The starting design is an antibody Fv that sits across a helix, a strand and the neighboring loops of an acylphosphatase from Pseudomonadota. Structures and outcomes here are computed, so every effect on binding is a prediction rather than a measurement.

Target: MDSNSNAQARVARLIRVRGLVQGVGFRAACMRHARGLGIVGWVRNRSDGSVEALLLGAPELLDRMCAWLQGGVAGARVTGVEVEPAPLPDPAPSGFEMLPTR

Starting design: VH: QVQLVQSGAEVKKPGASVKVSCKASGYTFSFRMLNWVRQAPGQGLEWMGWIIPAVGKTNYAQKVQGRVTMTADTSTSTAYMDLRSLRSDDTAVYYCARDPLLSSLSSSSQEEVWGQGTTVTVSS VL: DIVMTQTPLSLSVTPGQPASISCKSSQSLDDGNGNSFLYWYLQKPGQPPQLLIYEASNRASGVPDRFSGSGSGTDFTLKISRVEAEDVGIYYCMQRVVIDDTFGQGTKVEIK

In silico complex, binder last:
Amino acid sequence: MDSNSNAQARVARLIRVRGLVQGVGFRAACMRHARGLGIVGWVRNRSDGSVEALLLGAPELLDRMCAWLQGGVAGARVTGVEVEPAPLPDPAPSGFEMLPTR
Amino acid sequence: QVQLVQSGAEVKKPGASVKVSCKASGYTFSFRMLNWVRQAPGQGLEWMGWIIPAVGKTNYAQKVQGRVTMTADTSTSTAYMDLRSLRSDDTAVYYCARDPLLSSLSSSSQEEVWGQGTTVTVSS
Amino acid sequence: DIVMTQTPLSLSVTPGQPASISCKSSQSLDDGNGNSFLYWYLQKPGQPPQLLIYEASNRASGVPDRFSGSGSGTDFTLKISRVEAEDVGIYYCMQRVVIDDTFGQGTKVEIK
Repeated sequence: MDSNSNAQARVARLIRVRGLVQGVGFRAACMRHARGLGIVGWVRNRSDGSVEALLLGAPELLDRMCAWLQGGVAGARVTGVEVEPAPLPDPAPSGFEMLPTR
Repeated sequence: QVQLVQSGAEVKKPGASVKVSCKASGYTFSFRMLNWVRQAPGQGLEWMGWIIPAVGKTNYAQKVQGRVTMTADTSTSTAYMDLRSLRSDDTAVYYCARDPLLSSLSSSSQEEVWGQGTTVTVSS
Repeated sequence: DIVMTQTPLSLSVTPGQPASISCKSSQSLDDGNGNSFLYWYLQKPGQPPQLLIYEASNRASGVPDRFSGSGSGTDFTLKISRVEAEDVGIYYCMQRVVIDDTFGQGTKVEIK
């Protein structure tokens, strides 16, 4: 049943957000918005000043999430959102978390 | 090819409104931020605001806050900039431009693309 | 708002010679991680602006390597190593640090 339904249209995408995106509450806002859409995965700061995220969900929801990242976080100034396909992690995350800086 | 095609020139009287359209093709319109920038005759560029079509989120330059509304119709891939209470100093060429700038990871989707411009003349 | 000041406002350059344009901002454009949110645009006669340099020093796609950007903090420079006839137009710097993007006044580059 679920193998041939729209619920299995879940994909993973690795996202890099560039700009003035650290120290402005970006990760917390990202986590809240992702959870509101039912997206699971994680978000973290990178040492180069960018924010990195793994997003798992239906492709349409991930597209809306990435569109939102361009300007949805007050206080941030996003200059780029890079999106790449990613393998589905095993085990899949059950929620959305903040990870330590890499 | 990625294109932004704008509506034609407009002549308006002070106090009127103008609505400039910007039709996108060659990319997924809904998911990319679109900026509006104007240029008065013989003058530099002035940013007016942006819209994210899929979510309808906007941000307007302080100078035009309260007089501008930016909207998008995702079914026609068309953005609109409505400027009200026109004054002679609103005479300008108005551009839409696809944003943002990107890193090396996705070079082709990173191009900034500008519309051809729409001349709005405000005179009595 | 961040005020962006360009100098000079006009350049007349012999073909093949270098050109240099300065842009100074009223506040730092840096993020503390080595990034500067300063952008250079060229507007050729009768055309919309086109991006040349993003984040102070990175050439946009298709921009010749004779264009280079440098600087950090509040002081930035665009250099054209050998000016060609196609480089004629008005050069603008722009910042994306605060909500309201702002442009410099422009620098007109002419051949002569």

Numbering runs sequentially along each chain. Binder residues are marked VH or VL, and unmarked ones belong to the target. CDR-H1 and CDR-H2 cover the helix around A67 and Q70 and the glycines just beyond it. VL meets L20, D48 and T79, and VL D101 forms a salt bridge with R77. Each variant is compared with the working design, the best so far.

What does VL Y39→H + VL R96→Y do? VL Y39 grazes T79, and VL R96 lies against R77, one positive charge beside another.

Prediction: The pair diminishes binding. The new tyrosine still meets R77, while the histidine finds no lasting contact. Removing a like charge looks attractive, but any benefit seems to be outweighed, and either substitution could be responsible.

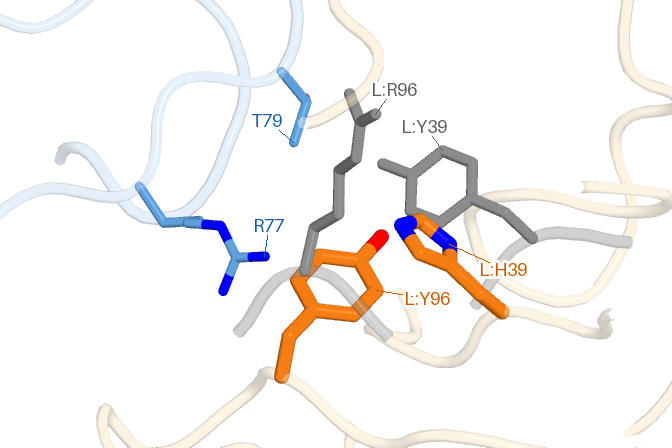
VL Y39→H + VL R96→Y near R77 and T79, with old side chains gray, new ones orange and target residues blue. Each close-up shows one of several predicted models, with close polar atoms joined by dashes; the text goes by what most predictions agree on, which may be fewer bonds.

How does VH I52→T fare? The isoleucine, in CDR-H2, rests against A67, Q70 and G71.

Prediction: Computed affinity is lower. Threonine keeps only Q70, and although hydrogen bonds to R77 appear elsewhere, CDR-L1 loses contacts with G19, D48 and G49. A smaller, polar side chain probably fills this spot less well.

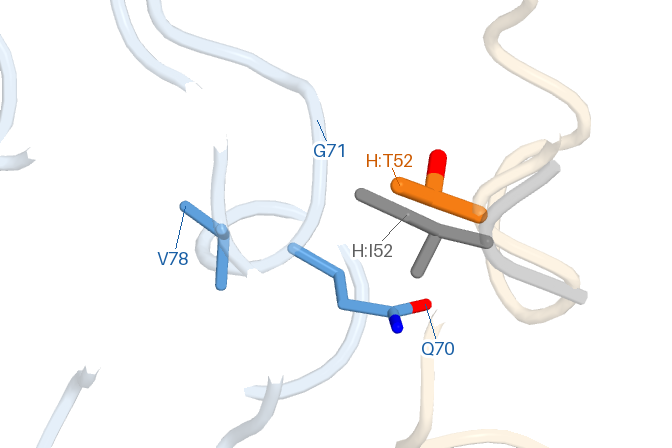
VH I52→T with Q70, G71 and V78, the old binder laid onto the new pose.

What about VH F31→Y + VH L102→I? VH F31 contacts D63 and A67 and makes a backbone hydrogen bond to Q70. VH L102 only brushes T79, G80 and V81.

Prediction: Modelled binding is about the same. The tyrosine shifts toward W68, G71 and G72, and the isoleucine's backbone pairs with T79 and V81. Contacts seem to be traded without net gain, and the starting design stays.

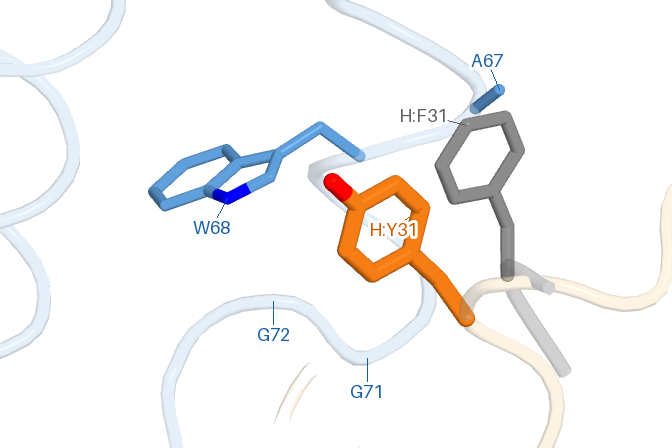
VH F31→Y with A67, W68, G71 and G72, the old binder laid onto the new pose.

What follows from VH R32→P + VL F37→W? VH R32 hardly reaches Q70, while VL F37 lies against G19, L20 and T79.

Prediction: The calculation disfavors this variant. Tryptophan keeps G19 and L20 but loses T79, and the hydrogen bond from VL E55 to T79 goes too. The larger ring may fit poorly, though proline could also disturb CDR-H1.

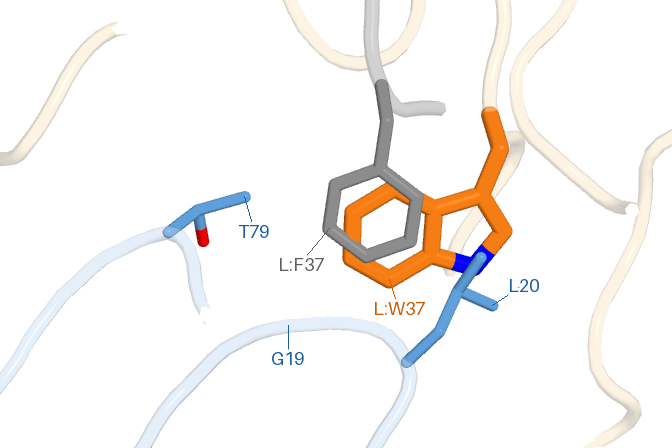
VL F37→W beside G19, L20 and T79.

What happens with VH I52→Y? This puts an aromatic ring where isoleucine meets A67, Q70 and G71.

Prediction: Binding is expected to weaken sharply, and the Fv no longer finds a reliable placement. The likely cause is crowding, since alanine and glycine let the binder come close to the target backbone and leave little room for a ring.

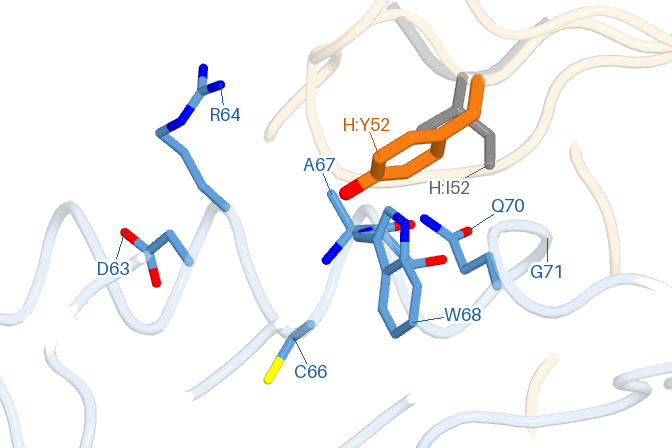
VH I52→Y laid onto the earlier pose, with the target's D63 to G71 region.

How does VH W50→L + VH P100→S compare? The tryptophan covers G71, and the proline skims T79.

Prediction: Computed affinity is essentially unchanged, so neither substitution is kept. Both new residues lack a stable target contact, but the backbones of VH L101 and VH S103 now bond to the strand at V81 and V83, which may offset the loss.

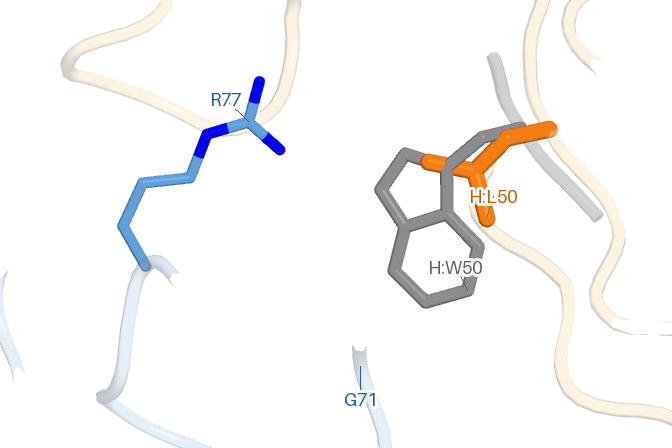
VH W50→L with G71 and R77.

And VH F31→L alone? The phenylalanine lies against D63 and A67, with its backbone bond to Q70.

Prediction: The substitution boosts modelled binding and joins the working design. Leucine keeps D63 and the Q70 bond but gives up A67, and VL N35 loses its bond to D48. Meanwhile VH L101 and VH S103 form backbone bonds with V81. The gain may come from how CDR-H3 settles against that strand, though similar bonds brought no net gain earlier.

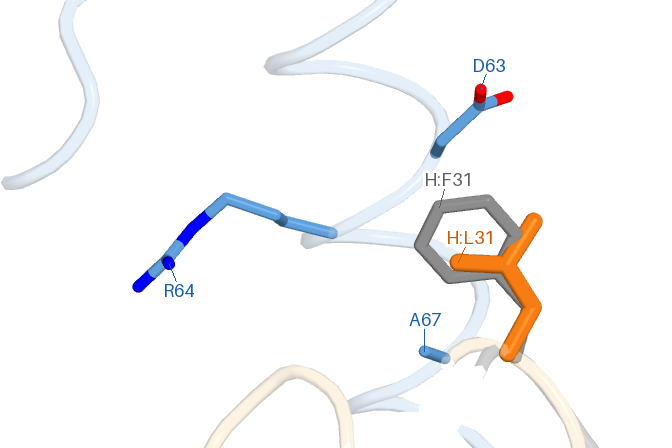
VH F31→L beside D63, R64 and A67.

What does VH I52→Y + VH K57→Y bring? The isoleucine touches A67, Q70 and G71, and the lysine lies over G71 and G72.

Prediction: Expected affinity is far lower, with no dependable pose for the complex. Tyrosine at VH 52 had this effect alone, so little can be learned about VH 57, except that a tyrosine there offers no rescue.

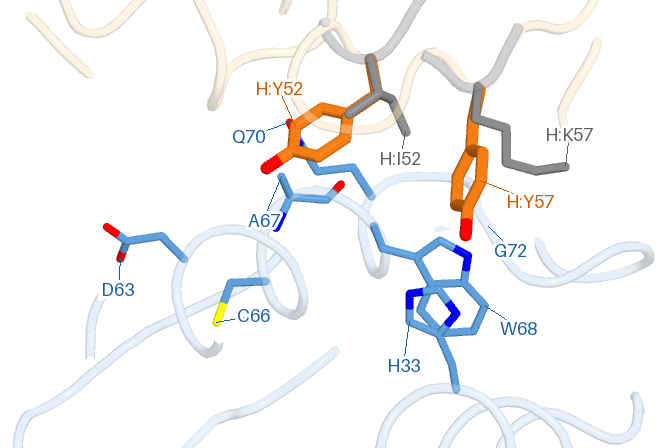
VH I52→Y + VH K57→Y laid onto the earlier pose, with target residues including H33, A67, W68, Q70 and G72.

Where does VH M33→Q + VH A54→W lead? The methionine rests on Q70 and makes a backbone hydrogen bond to it. The alanine sits at the fringe of R64 and A67.

Prediction: The calculation strongly disfavors the pair and cannot place the binder with confidence. Tryptophan may be too bulky beside the helix, or polar glutamine may be a poor replacement for methionine. This variant cannot separate the two.

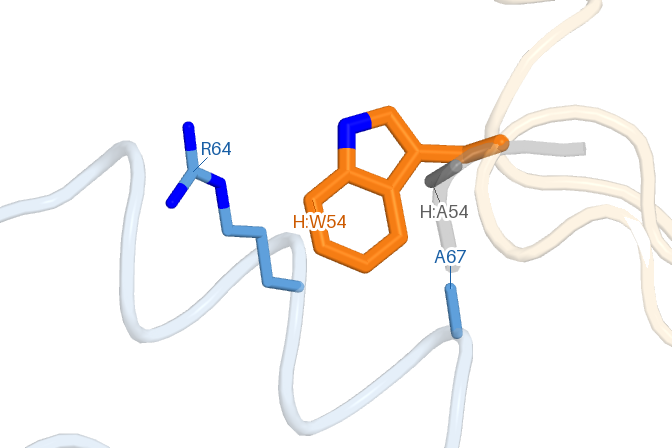
VH A54→W beside R64 and A67.

What about VH I52→L? The side chain that meets A67, Q70 and G71 keeps its size but branches at a different carbon.

Prediction: The swap weakens computed binding. Leucine holds A67 and Q70 but not G71, and VL F37 comes away from L20. Taken with threonine and tyrosine, this suggests that the site needs isoleucine's shape as well as its nonpolar bulk.

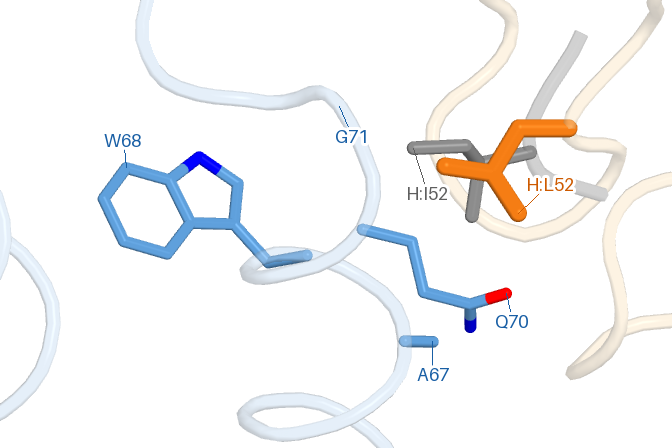
VH I52→L with A67, W68, Q70 and G71.

How does VH R32→V + VH S104→A turn out? Both old residues are peripheral, the arginine just reaching Q70 and the serine just reaching V83.

Prediction: Modelled affinity holds about level, and the working design is unchanged. Alanine settles against V83 and VH L102 gains C66, but VH L101 loses V78. These small nonpolar changes may simply cancel.

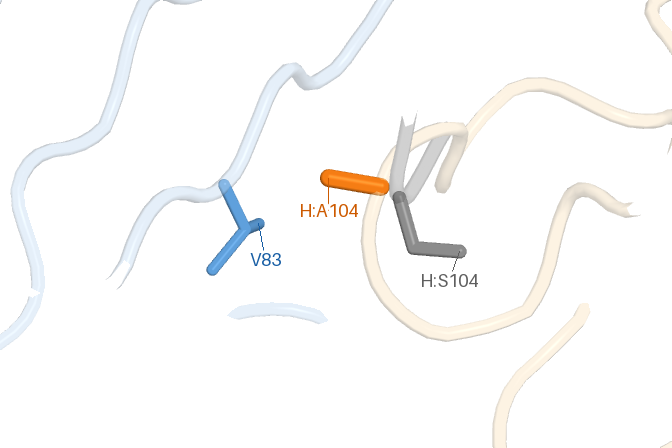
VH S104→A beside V83.

What comes of VH L105→P + VL N33→Y? The leucine contacts E84, and the asparagine, in CDR-L1, lies against D48 and G49.

Prediction: Binding is expected to strengthen, and both substitutions are carried forward. Proline keeps E84. Tyrosine spreads across S47, D48 and G49 and hydrogen bonds to Q22. A flat ring with a polar tip plausibly suits this exposed turn, though proline may also help by stiffening CDR-H3.

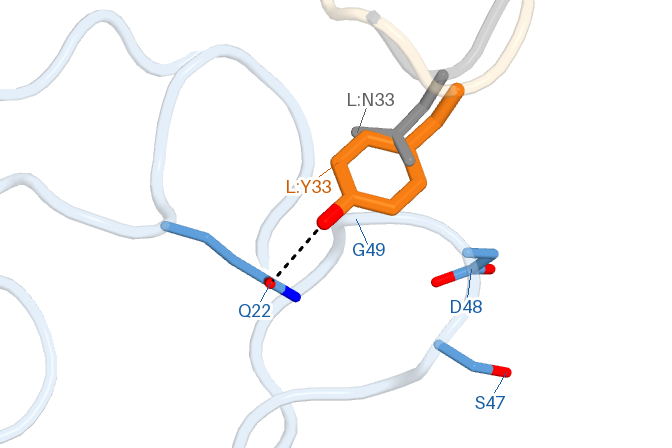
VL N33→Y with Q22, S47, D48 and G49.

What is the effect of VH R32→H + VH A54→L? The arginine remains marginal at Q70, and in the current model the alanine makes a backbone hydrogen bond to R64.

Prediction: Computed affinity is higher, and both enter the working design. Leucine retains that bond and lies along D63, R64 and A67, while VH V55 also reaches R64. Histidine stays marginal. Covering the helix's exposed carbon atoms with a medium-sized nonpolar group is a plausible reason, but neither substitution is tested alone.

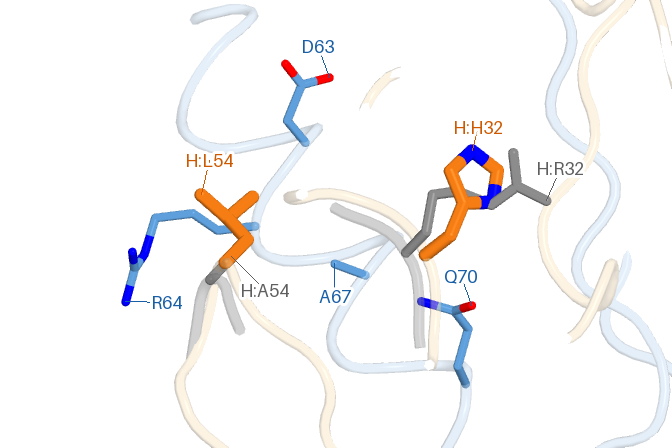
VH R32→H + VH A54→L with D63, R64, A67 and Q70.

What does VH L31→Y change? The leucine touches D63 and keeps the backbone bond to Q70.

Prediction: The calculation rates the two about equally, so leucine stays. Tyrosine preserves those contacts and adds a hydrogen bond to D63. An exposed aspartate is already well served by water, which may be why the bond adds little.

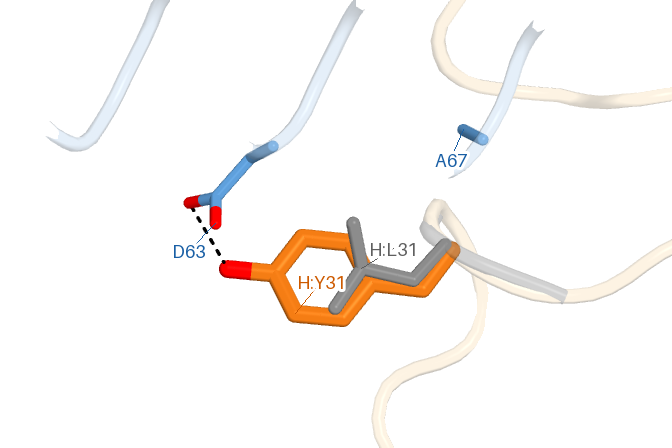
VH L31→Y beside D63 and A67.

How does VL Y33→S + VL V97→P play out? The tyrosine spans S47 to G49 and bonds to Q22, and the valine contacts L20.

Prediction: The pair greatly diminishes modelled binding. Serine manages only a hydrogen bond to the backbone of D48. Proline moves from L20 to R77, which VL R96 no longer touches, and VH L102 loses Q70. Losing both the ring's coverage and the nonpolar contact with L20 probably loosens the VL side.

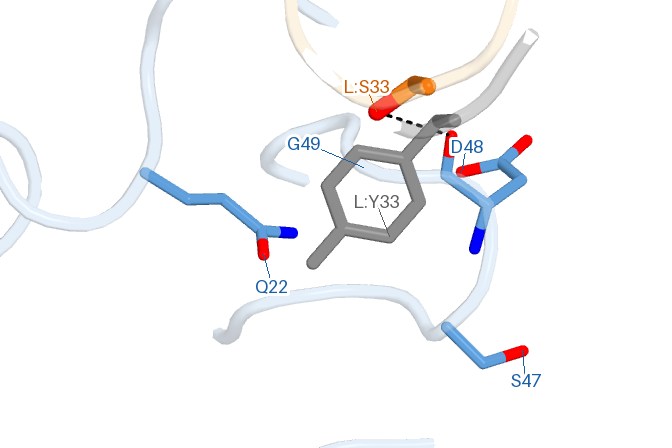
VL Y33→S with Q22, S47, D48 and G49.

What happens with VH L54→A + VL Y33→N? Both return to their starting residues, replacing the leucine along D63, R64 and A67 and the tyrosine at Q22 and S47 to G49.

Prediction: Expected affinity falls steeply, and no trustworthy pose emerges. VH H32 and VH P105 are still present, so they seem unable to sustain the earlier gains themselves. That points to the leucine, the tyrosine or both, although contacts do not explain why the pose is lost when earlier designs held one without them.

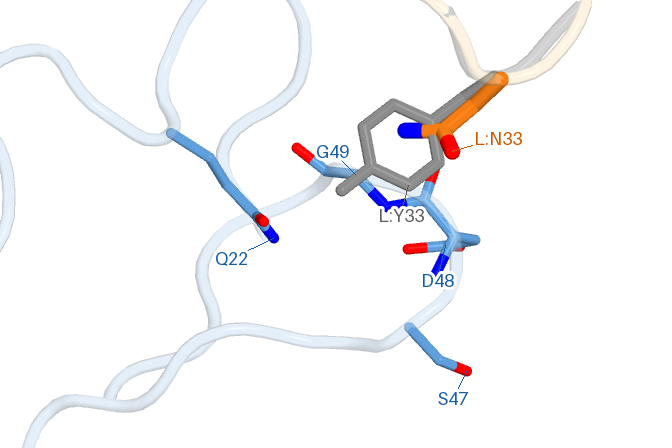
VL Y33→N laid onto the earlier pose, with Q22, S47, D48 and G49.

What about VH S104→T? The serine makes only glancing contact with V83.

Prediction: Computed binding hardly moves, and serine stays. Threonine is just as peripheral, so its extra methyl group apparently finds little to cover.

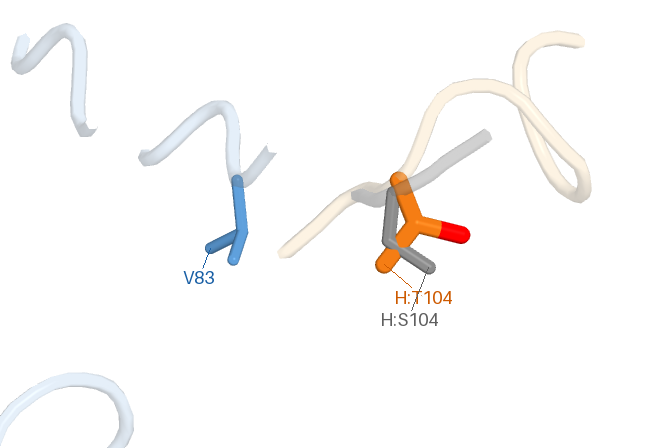
VH S104→T beside V83.

The best design overall carries VH F31→L + VH R32→H + VH A54→L + VH L105→P + VL N33→Y. It is predicted to bind far better than the start, with a confidently modelled interface.

Final design: VH: QVQLVQSGAEVKKPGASVKVSCKASGYTFSLHMLNWVRQAPGQGLEWMGWIIPLVGKTNYAQKVQGRVTMTADTSTSTAYMDLRSLRSDDTAVYYCARDPLLSSPSSSSQEEVWGQGTTVTVSS VL: DIVMTQTPLSLSVTPGQPASISCKSSQSLDDGYGNSFLYWYLQKPGQPPQLLIYEASNRASGVPDRFSGSGSGTDFTLKISRVEAEDVGIYYCMQRVVIDDTFGQGTKVEIK

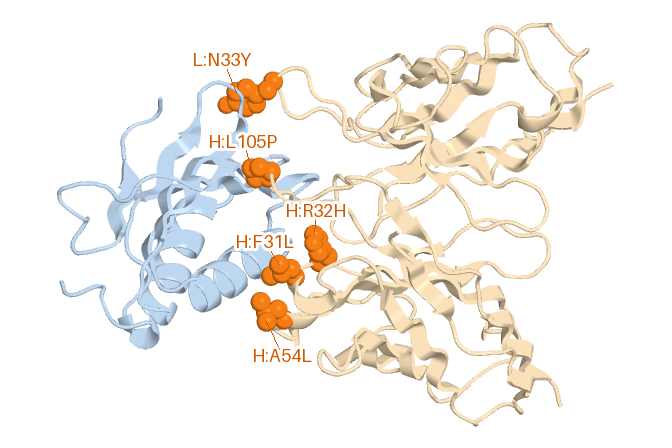
The whole final complex, with the target pale blue, the binder pale orange and side chains that differ from the start as orange spheres.

For this target, the predictions favor well-fitted nonpolar side chains along the helix from D63 to Q70: isoleucine at VH 52, leucine at VH 54, and leucine or tyrosine at VH 31, with VH M33 retained against Q70. CDR-H3 holds the strand at V81 and V83 through the backbones of VH L101 and VH S103, and the small side chain at VH 104 seems to matter little.

On the other side, they favor tyrosine at VL 33, covering S47 to G49 and bonding to Q22. The best design also keeps VL F37 and VL V97 against L20, VL E55 bonded to T79, and the salt bridge from VL D101 to R77.

The calculations argue against threonine, leucine and especially tyrosine at VH 52. Tryptophan at VH 54 or VL 37, small polar replacements for VL Y33, and tyrosine at VL 96 also call for caution, though each was disfavored only alongside another substitution. An added hydrogen bond or a removed like charge does not by itself ensure higher predicted affinity.